# A nanobody against a DUF86 domain-containing protein

The target, from a bacterial DUF86 domain-containing protein: MSKRNTKVLLNDIIFSIENIFSYTKNYDFLAFKNDRKTVDAVIRNLEIIGEASNKISADIKNDSEHIPWKQTV

The starting binder, a nanobody (VHH): EVQLVESGGGLVQPGGSLRLSCAASGSTFIALYRAWYRQAPGKGRELVAGITDDDDIRYADSVKGRFTISRDNAKNTLYLQMNSLRPEDTAVYYCAFLVILESDSRIYLYWGQGTLVTVSS

Structure prediction before any mutation:
């Protein structure tokens, strides 16, 4: 709910995106699919992204009347 | 439903400068994080620079001091000023926006189509 909590969750998402790019940078799909350790690492980071995203979305829904939807960025 | 369009790429000599732009349009959103990535031929996509809604900025070590990320909220535009360009900066540059859509309050990552930067003597 707080801006500080949202910043922590956002940093989790950003780090996890960067981890996924780092882990996959030298792979085509077939090579990636056959490297179980790398696949598991990517899945873990996708789970972190999903969890953090759901928490941010829930916080926003609880505070929806304060969100400036008409003008962003 | 959000479109990102990059522009400003081109051919430039080493030591030259370019300014990339990324214009966002479409559905109503709040941008949590905006970034430039690049992908050289035969390599993975890597972060170049990123900026959060509260202006927390990060750069890849390889571009620090040479590249500057900035944004114009009024125009929904992200910029990358690239100075002192080197041949190893040759890549397709992509913008990416991590957003919350008004329509469903969910978080999405949108990508542009890319703009080619070639640094060659």

The site spans a helical surface of the target and a loop around its Trp69. The binder's CDR1 and CDR2 meet target Lys7, Leu10 and Ile14, its framework meets target Glu18 and Phe21, and its CDR3 reaches the target stretch from Ser53 to Lys61. CDR1 and CDR3 both touch Trp69.

All structures and binding effects here are computed, and only experiments could confirm them. Numbering is sequential along each chain, without an antibody scheme. Every swap is in the binder, and each variant is made from and compared with the parent, the best design so far.

## The CDR2 and CDR3 contacts

Is tryptophan in place of Asp54, in CDR2, harmful or helpful to the complex?

Prediction: harmful. Asp54 forms a salt bridge with target Lys7, which an uncharged indole ring cannot do. That may explain the loss, but the variant cannot be placed reliably on the target, so its contacts are unknown.

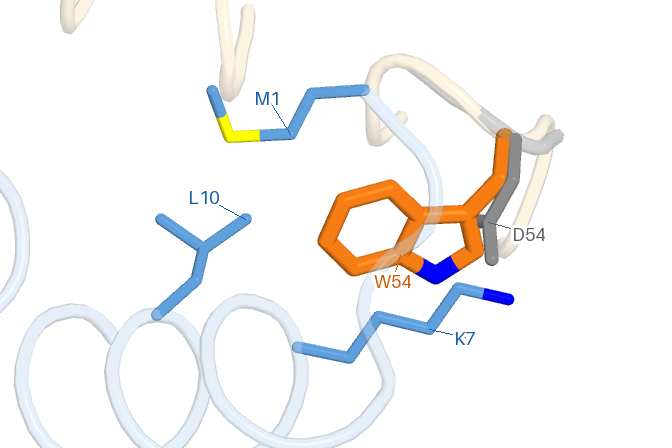
Tryptophan in place of Asp54 near target Met1, Lys7 and Leu10, with the old side chain gray, the new one orange and target residues blue. Dashes in these pictures mark polar contacts in a single prediction; only those that persist from model to model count as bonds in the text.

True or false: alanine in place of Thr52 in CDR2, with methionine in place of Leu98 and arginine in place of Ser105 in CDR3, would cost some predicted binding.

Prediction: true, binding weakens. In the parent, Thr52 touches target Leu10, Leu98 touches target Ile13, and Ser105 lies against target Lys61. Alanine offers less surface, methionine is more flexible, and arginine could repel the lysine. With the swaps combined and no dependable structure, none can be singled out.

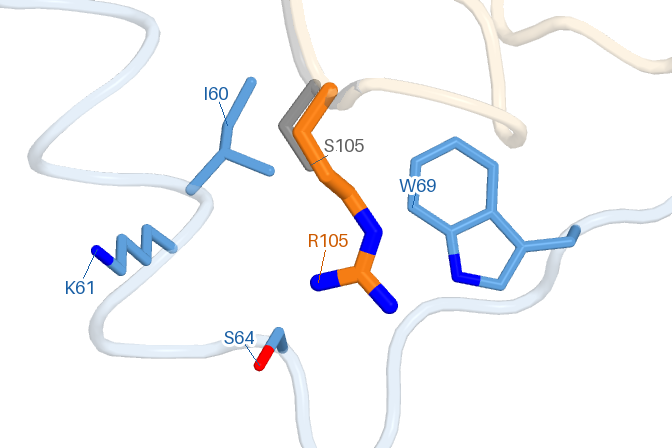
Arginine in place of Ser105, with target Ile60, Lys61, Ser64 and Trp69.

Is phenylalanine in place of Ile107, in CDR3, a gain, a loss or neutral for binding?

Prediction: a large loss. Ile107 rests against target Ser53 and Ile56. Both side chains are hydrophobic, so perhaps the longer, flat ring does not fit where the branched chain does. The variant's position is too uncertain to tell.

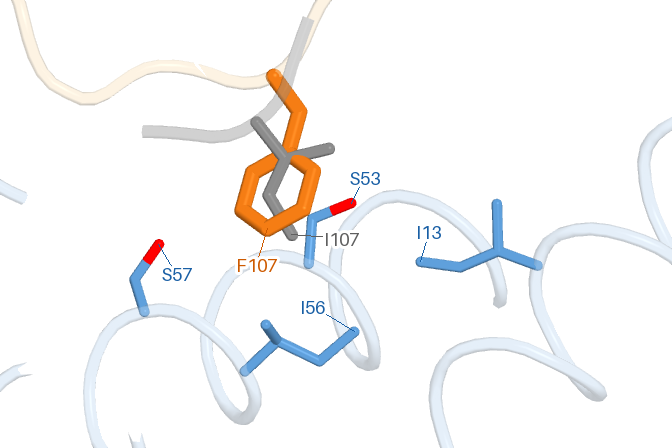
Phenylalanine in place of Ile107, with target Ile13, Ser53, Ile56 and Ser57.

A colleague expects tyrosine in place of Ser105, in CDR3, to bind more poorly than the parent. Do you agree?

Prediction: no, it binds more strongly. Tyrosine keeps serine's backbone hydrogen bond to target Ser57 and its contact with Lys61, and adds the target's Ile60, Ser64 and Trp69. Binder Ile30 also gains target Pro68. The ring seems to cover surface that serine cannot reach, and this variant becomes the parent.

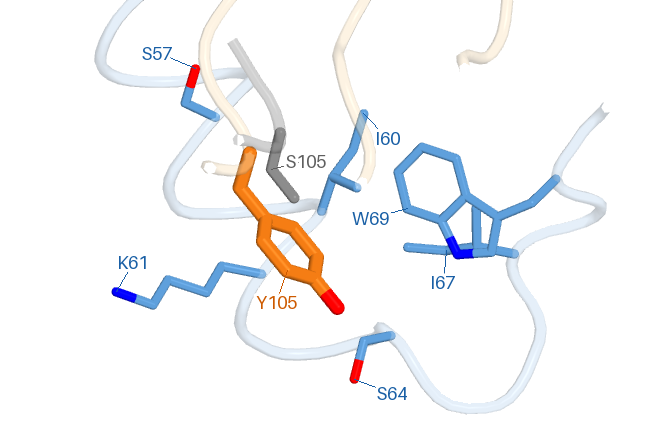
Tyrosine in place of Ser105, with target Ser57, Ile60, Lys61, Ser64, Ile67 and Trp69.

## CDR1 and CDR2 along the target's first helix

With Tyr105 present, does tryptophan in place of Asp54 harm or help the complex?

Prediction: it harms it greatly. The ring lies against target Thr6, Lys7 and Leu10, but the salt bridge to Lys7 is gone. In this parent, the added surface apparently does not repay the lost charge pair.

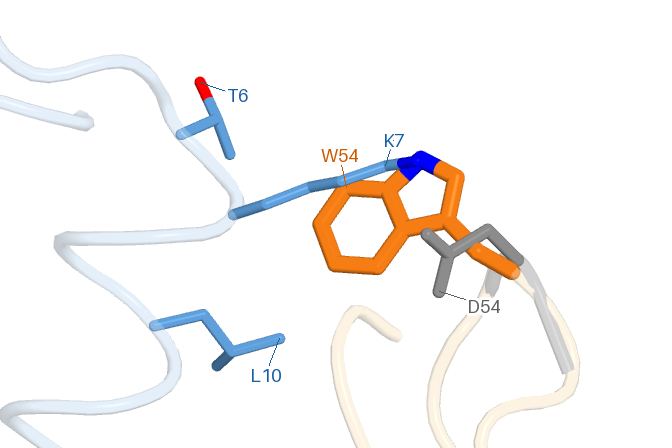
Tryptophan in place of Asp54, with target Thr6, Lys7 and Leu10.

True or false: threonine in place of Tyr33, in CDR1, would reduce predicted binding.

Prediction: true, by a wide margin. Tyr33 leans on target Ile14, a hydrophobic side chain well suited to an aromatic partner. Threonine is probably too short to cover it, although no trustworthy arrangement emerges for the variant.

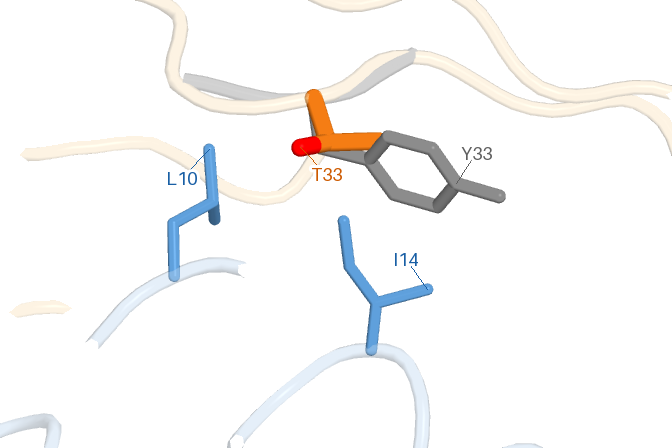
Threonine in place of Tyr33, laid onto the parent's pose, with target Leu10 and Ile14.

How would you label glutamine in place of Leu32, in CDR1: gain, loss or neutral?

Prediction: a large loss. Glutamine still touches target Leu10, but the binder shifts. Its Tyr33 gains a hydrogen bond and its Arg58 a salt bridge, both to target Glu18, while Thr28 loses target Trp69 and Ile30 loses target Ile67 and Pro68. A polar amide probably suits this oily spot poorly, and the new bonds do not compensate.

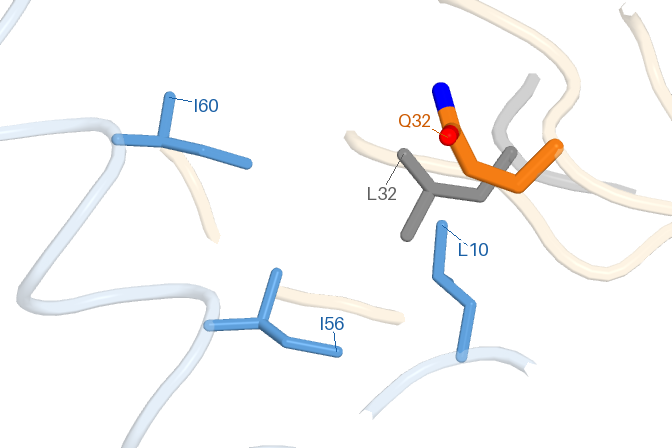
Glutamine in place of Leu32, with target Leu10, Ile56 and Ile60.

Is my colleague correct to expect weaker binding with asparagine in place of Asp54, in CDR2?

Prediction: yes, far weaker. Asparagine has nearly the shape of aspartate but lacks its charge. This suggests that the salt bridge to target Lys7 matters in this parent, though the modelled complex is too uncertain to confirm the cause.

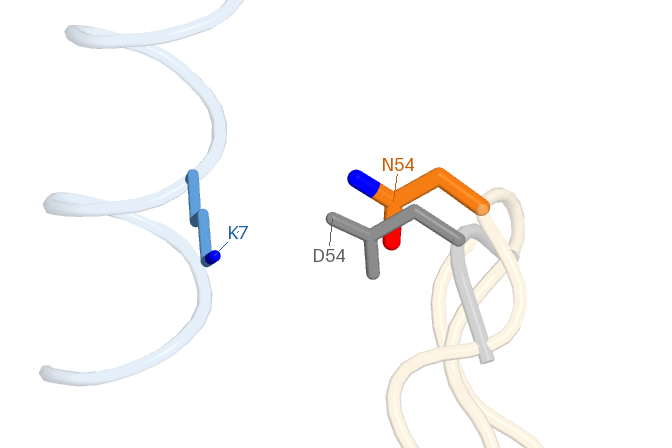
Asparagine in place of Asp54, with target Lys7.

Is tyrosine in place of Thr52, in CDR2, harmful or helpful?

Prediction: helpful. Threonine touches only target Leu10, whereas tyrosine spreads across Lys7, Leu10, Asn11 and Ile14 and hydrogen-bonds to Asn11. Binder Tyr33 gains target Leu10, and binder Arg58 meets target Phe15 and forms a salt bridge with Glu18, which binder Leu47 no longer touches. A ring with a polar tip seems to suit this mixed surface, and the variant becomes the parent.

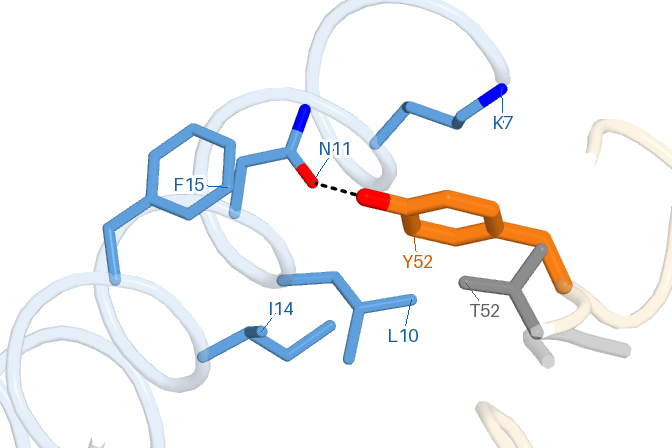
Tyrosine in place of Thr52, with target Lys7, Leu10, Asn11, Ile14 and Phe15.

True or false: phenylalanine in place of Asp55, in CDR2, would give up some predicted binding.

Prediction: false; binding is about the same, and the parent stays. Neither side chain makes a lasting contact with the target. Binder Asp54 does lose its salt bridge to target Lys7, perhaps tolerably because binder Asp56 also pairs with that lysine in this parent.

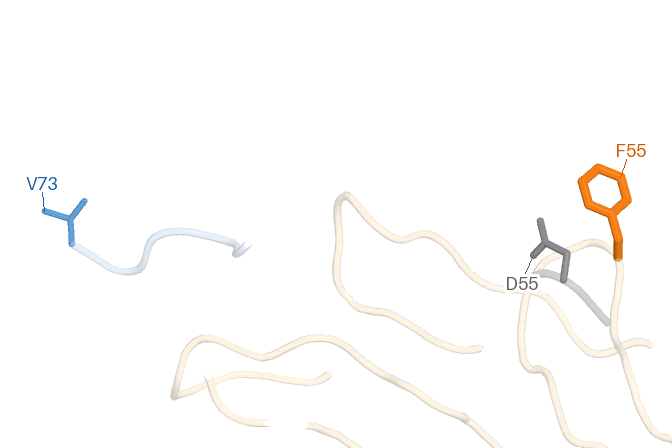
Phenylalanine in place of Asp55, with target Val73.

Gain, loss or neutral: where does serine in place of Tyr33, in CDR1, belong?

Prediction: a large loss. Tyr33 now covers both Leu10 and Ile14 of the target. As with threonine, no reliable complex emerges, and both results suggest that a small polar residue cannot do the ring's job.

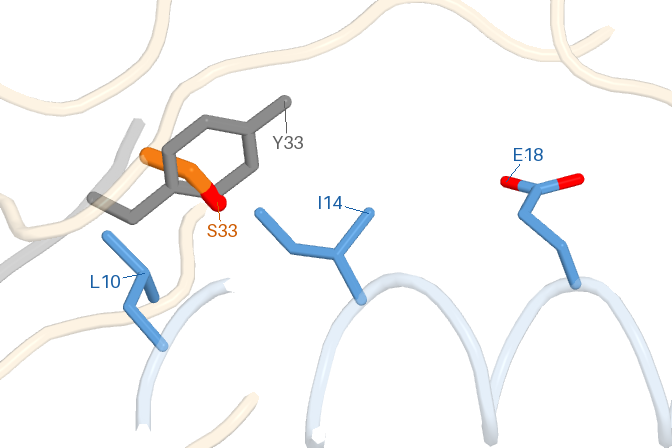
Serine in place of Tyr33, with target Leu10, Ile14 and Glu18.

My colleague suspects that phenylalanine in place of Asp56, in CDR2, lowers predicted binding. What do you think?

Prediction: it does, sharply. Asp56 lies against target Lys7 and forms a salt bridge with it. Phenylalanine removes the charge and adds bulk. Either could matter, since the variant has no well-defined placement to examine.

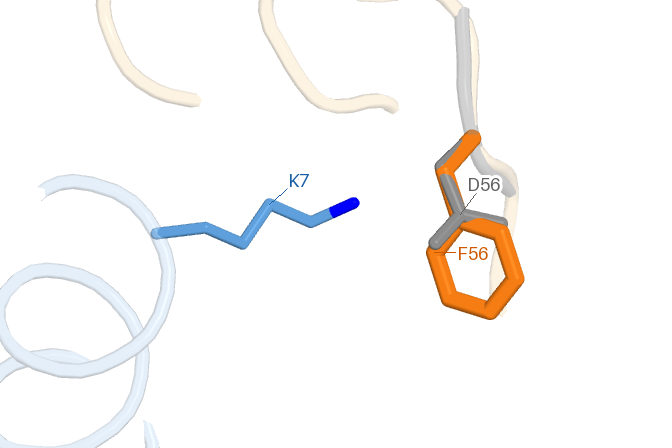
Phenylalanine in place of Asp56, laid onto the parent's pose, with target Lys7.

## Across the CDR loops

Take leucine in place of Ile30 in CDR1, proline in place of Asp56 in CDR2, and phenylalanine in place of Tyr105 in CDR3. Is the combination harmful or helpful?

Prediction: harmful. Leu30 keeps target Ile67 and Trp69 but loses Pro68. Pro56 only grazes target Lys7, with no salt bridge, and binder Tyr33 loses target Leu10. Phe105 preserves tyrosine's contacts and also touches target Ile60. The lost contacts are plausible causes, but no swap is isolated.

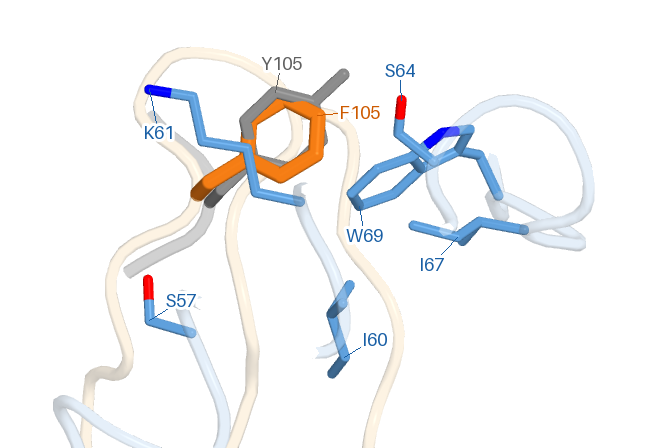
Phenylalanine in place of Tyr105, with target Ser57, Ile60, Lys61, Ser64, Ile67 and Trp69.

True or false: tyrosine in place of Ile30 and phenylalanine in place of Leu32, in CDR1, with tryptophan in place of Asp54, in CDR2, would cost predicted binding.

Prediction: false; it gains binding and becomes the parent. Tyr30 keeps target Ile67, Pro68 and Trp69. Phe32 keeps target Leu10 and extends to Ile56 and Ile60, while Trp54 trades the salt bridge for contact with target Lys7 and Leu10. Binder Leu98 gains target Ile14, though binder Tyr33 and Tyr52 lose Leu10 and Tyr52 also loses Lys7.

Fuller hydrophobic coverage may explain the gain, but the credit belongs to the set. Trp54 alone hurt earlier parents, and here it may be helping or merely tolerated.

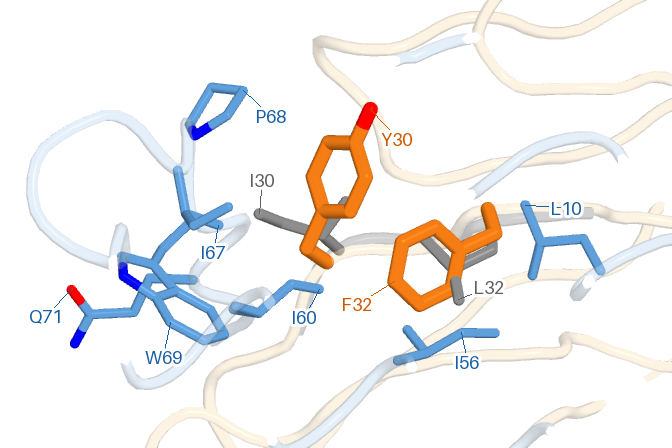
Tyrosine in place of Ile30 and phenylalanine in place of Leu32, with target Leu10, Ile56, Ile60, Ile67, Pro68, Trp69 and Gln71.

Would you call glycine in place of Tyr105, in CDR3, a gain, a loss or neutral?

Prediction: a large loss. In this parent the ring contacts target Ile60, Lys61, Ser64 and Trp69, and the residue hydrogen-bonds to target Ser57 and Ser64. Glycine removes the side chain and may loosen the loop. The variant's placement is uncertain, but the result agrees with tyrosine's earlier advantage over serine.

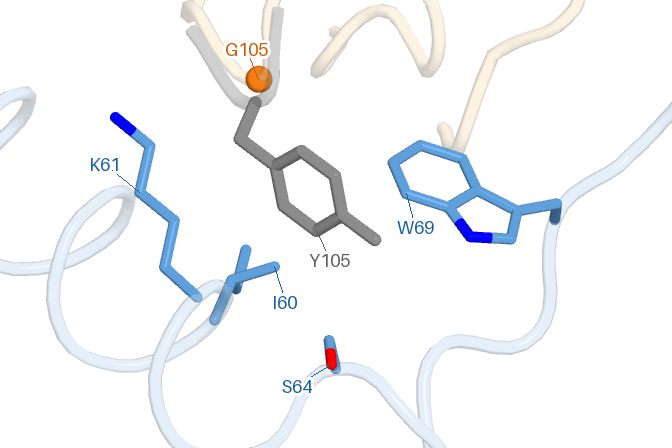
Glycine in place of Tyr105, with target Ile60, Lys61, Ser64 and Trp69.

## CDR1 beside the target's Trp69 loop

Is it true, as my colleague expects, that proline in place of Phe29, in CDR1, binds more poorly than the parent?

Prediction: yes, much more poorly. Phe29 touches target Lys70 and shares a backbone hydrogen bond with it, whereas proline holds no steady contact. Binder Thr28 and Tyr30 also lose target Trp69, and binder Leu109 loses target Ile17. Proline's constrained backbone may distort CDR1 and spread the damage.

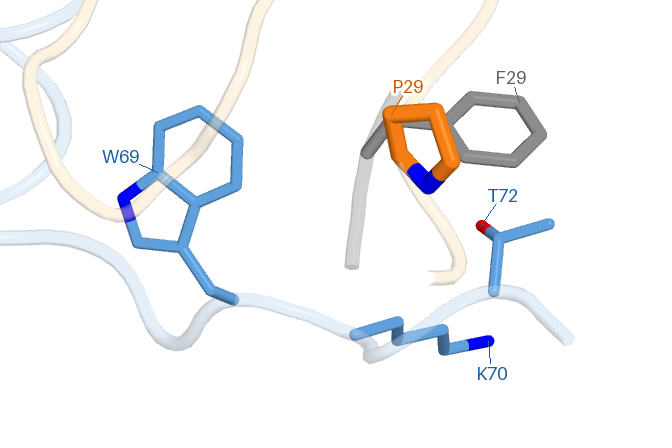
Proline in place of Phe29, with target Trp69, Lys70 and Thr72.

Does proline in place of Thr28, in CDR1, harm or help the complex?

Prediction: neither; it is roughly neutral, and the parent stays. Proline keeps target Gln71 but gives up Trp69. Binder Asp53 gains a hydrogen bond to target Ser2, which binder Trp54 now touches too. These changes may offset each other.

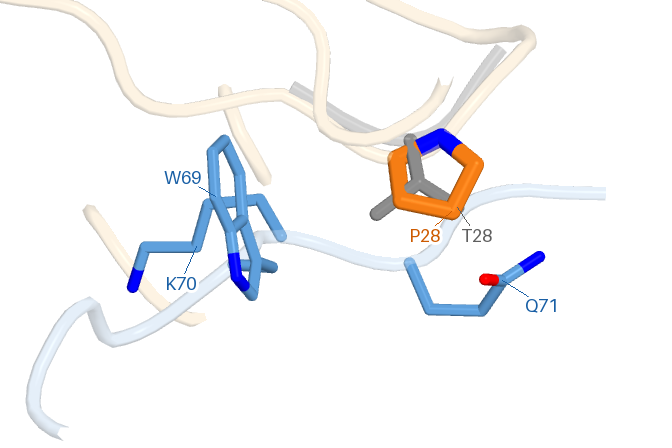
Proline in place of Thr28, with target Trp69, Lys70 and Gln71.

True or false: tyrosine in place of Phe29, in CDR1, would weaken predicted binding.

Prediction: false; binding is comparable, and the swap is not kept. Tyrosine only brushes target Trp69 and loses both the Lys70 contact and its backbone hydrogen bond. The contacts do not explain this tolerance, but it suggests that proline's cost here goes beyond losing that bond.

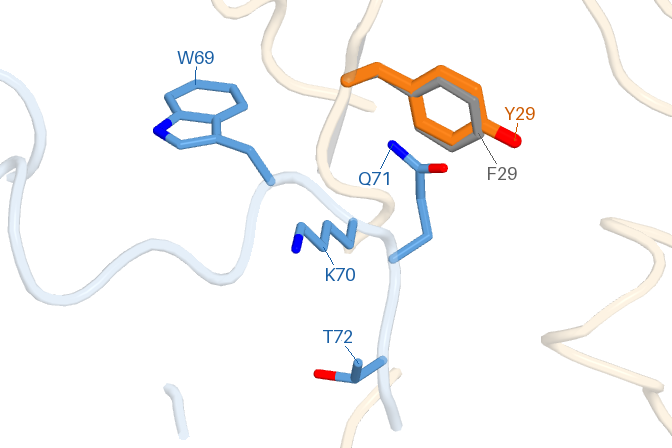
Tyrosine in place of Phe29, with target Trp69, Lys70, Gln71 and Thr72.

## The whole interface

The best design carries Tyr30, Phe32, Tyr52, Trp54 and Tyr105. Its modelled interface is well defined, and it is predicted to bind far better than the starting binder.

Its sequence: EVQLVESGGGLVQPGGSLRLSCAASGSTFYAFYRAWYRQAPGKGRELVAGIYDWDDIRYADSVKGRFTISRDNAKNTLYLQMNSLRPEDTAVYYCAFLVILESDYRIYLYWGQGTLVTVSS

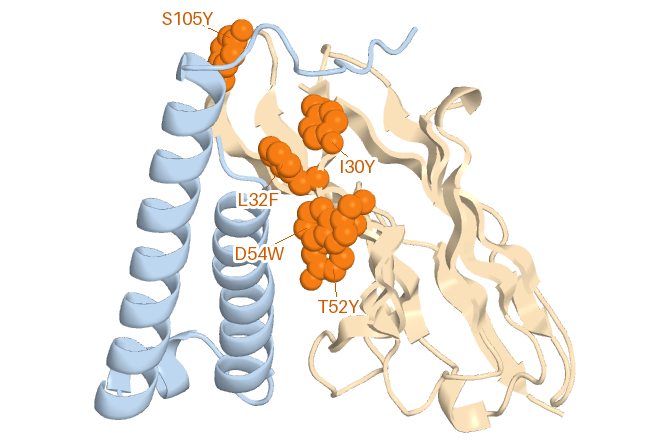
The whole final complex, with the target pale blue, the binder pale orange and side chains that differ from the start as orange spheres.

So what does this target want? The predictions favor broad aromatic coverage of its hydrophobic surface. The clearest gains come from binder Tyr105, beside target Ile60, Lys61 and Trp69, and binder Tyr52, which covers target Ile14 and hydrogen-bonds to Asn11. Binder Tyr30, Phe32 and Trp54 are favored as a set, reaching the target's Trp69 loop and its Leu10, Ile56 and Ile60.

The predictions also favor keeping the binder's ring at 33, isoleucine at 107, aspartate at 56 and phenylalanine or tyrosine at 29. Binder Tyr37 and Arg58 supply polar partners for target Glu18, and the framework covers target Phe21, though no variant tests these contacts directly.

They argue against small residues at binder positions 33 and 105, glutamine at 32, phenylalanine at 107 and proline at 29. Replacing either aspartate facing target Lys7 is costly as a lone swap in the parents tested, while positions 28 and 55 accept the swaps tried with little predicted effect.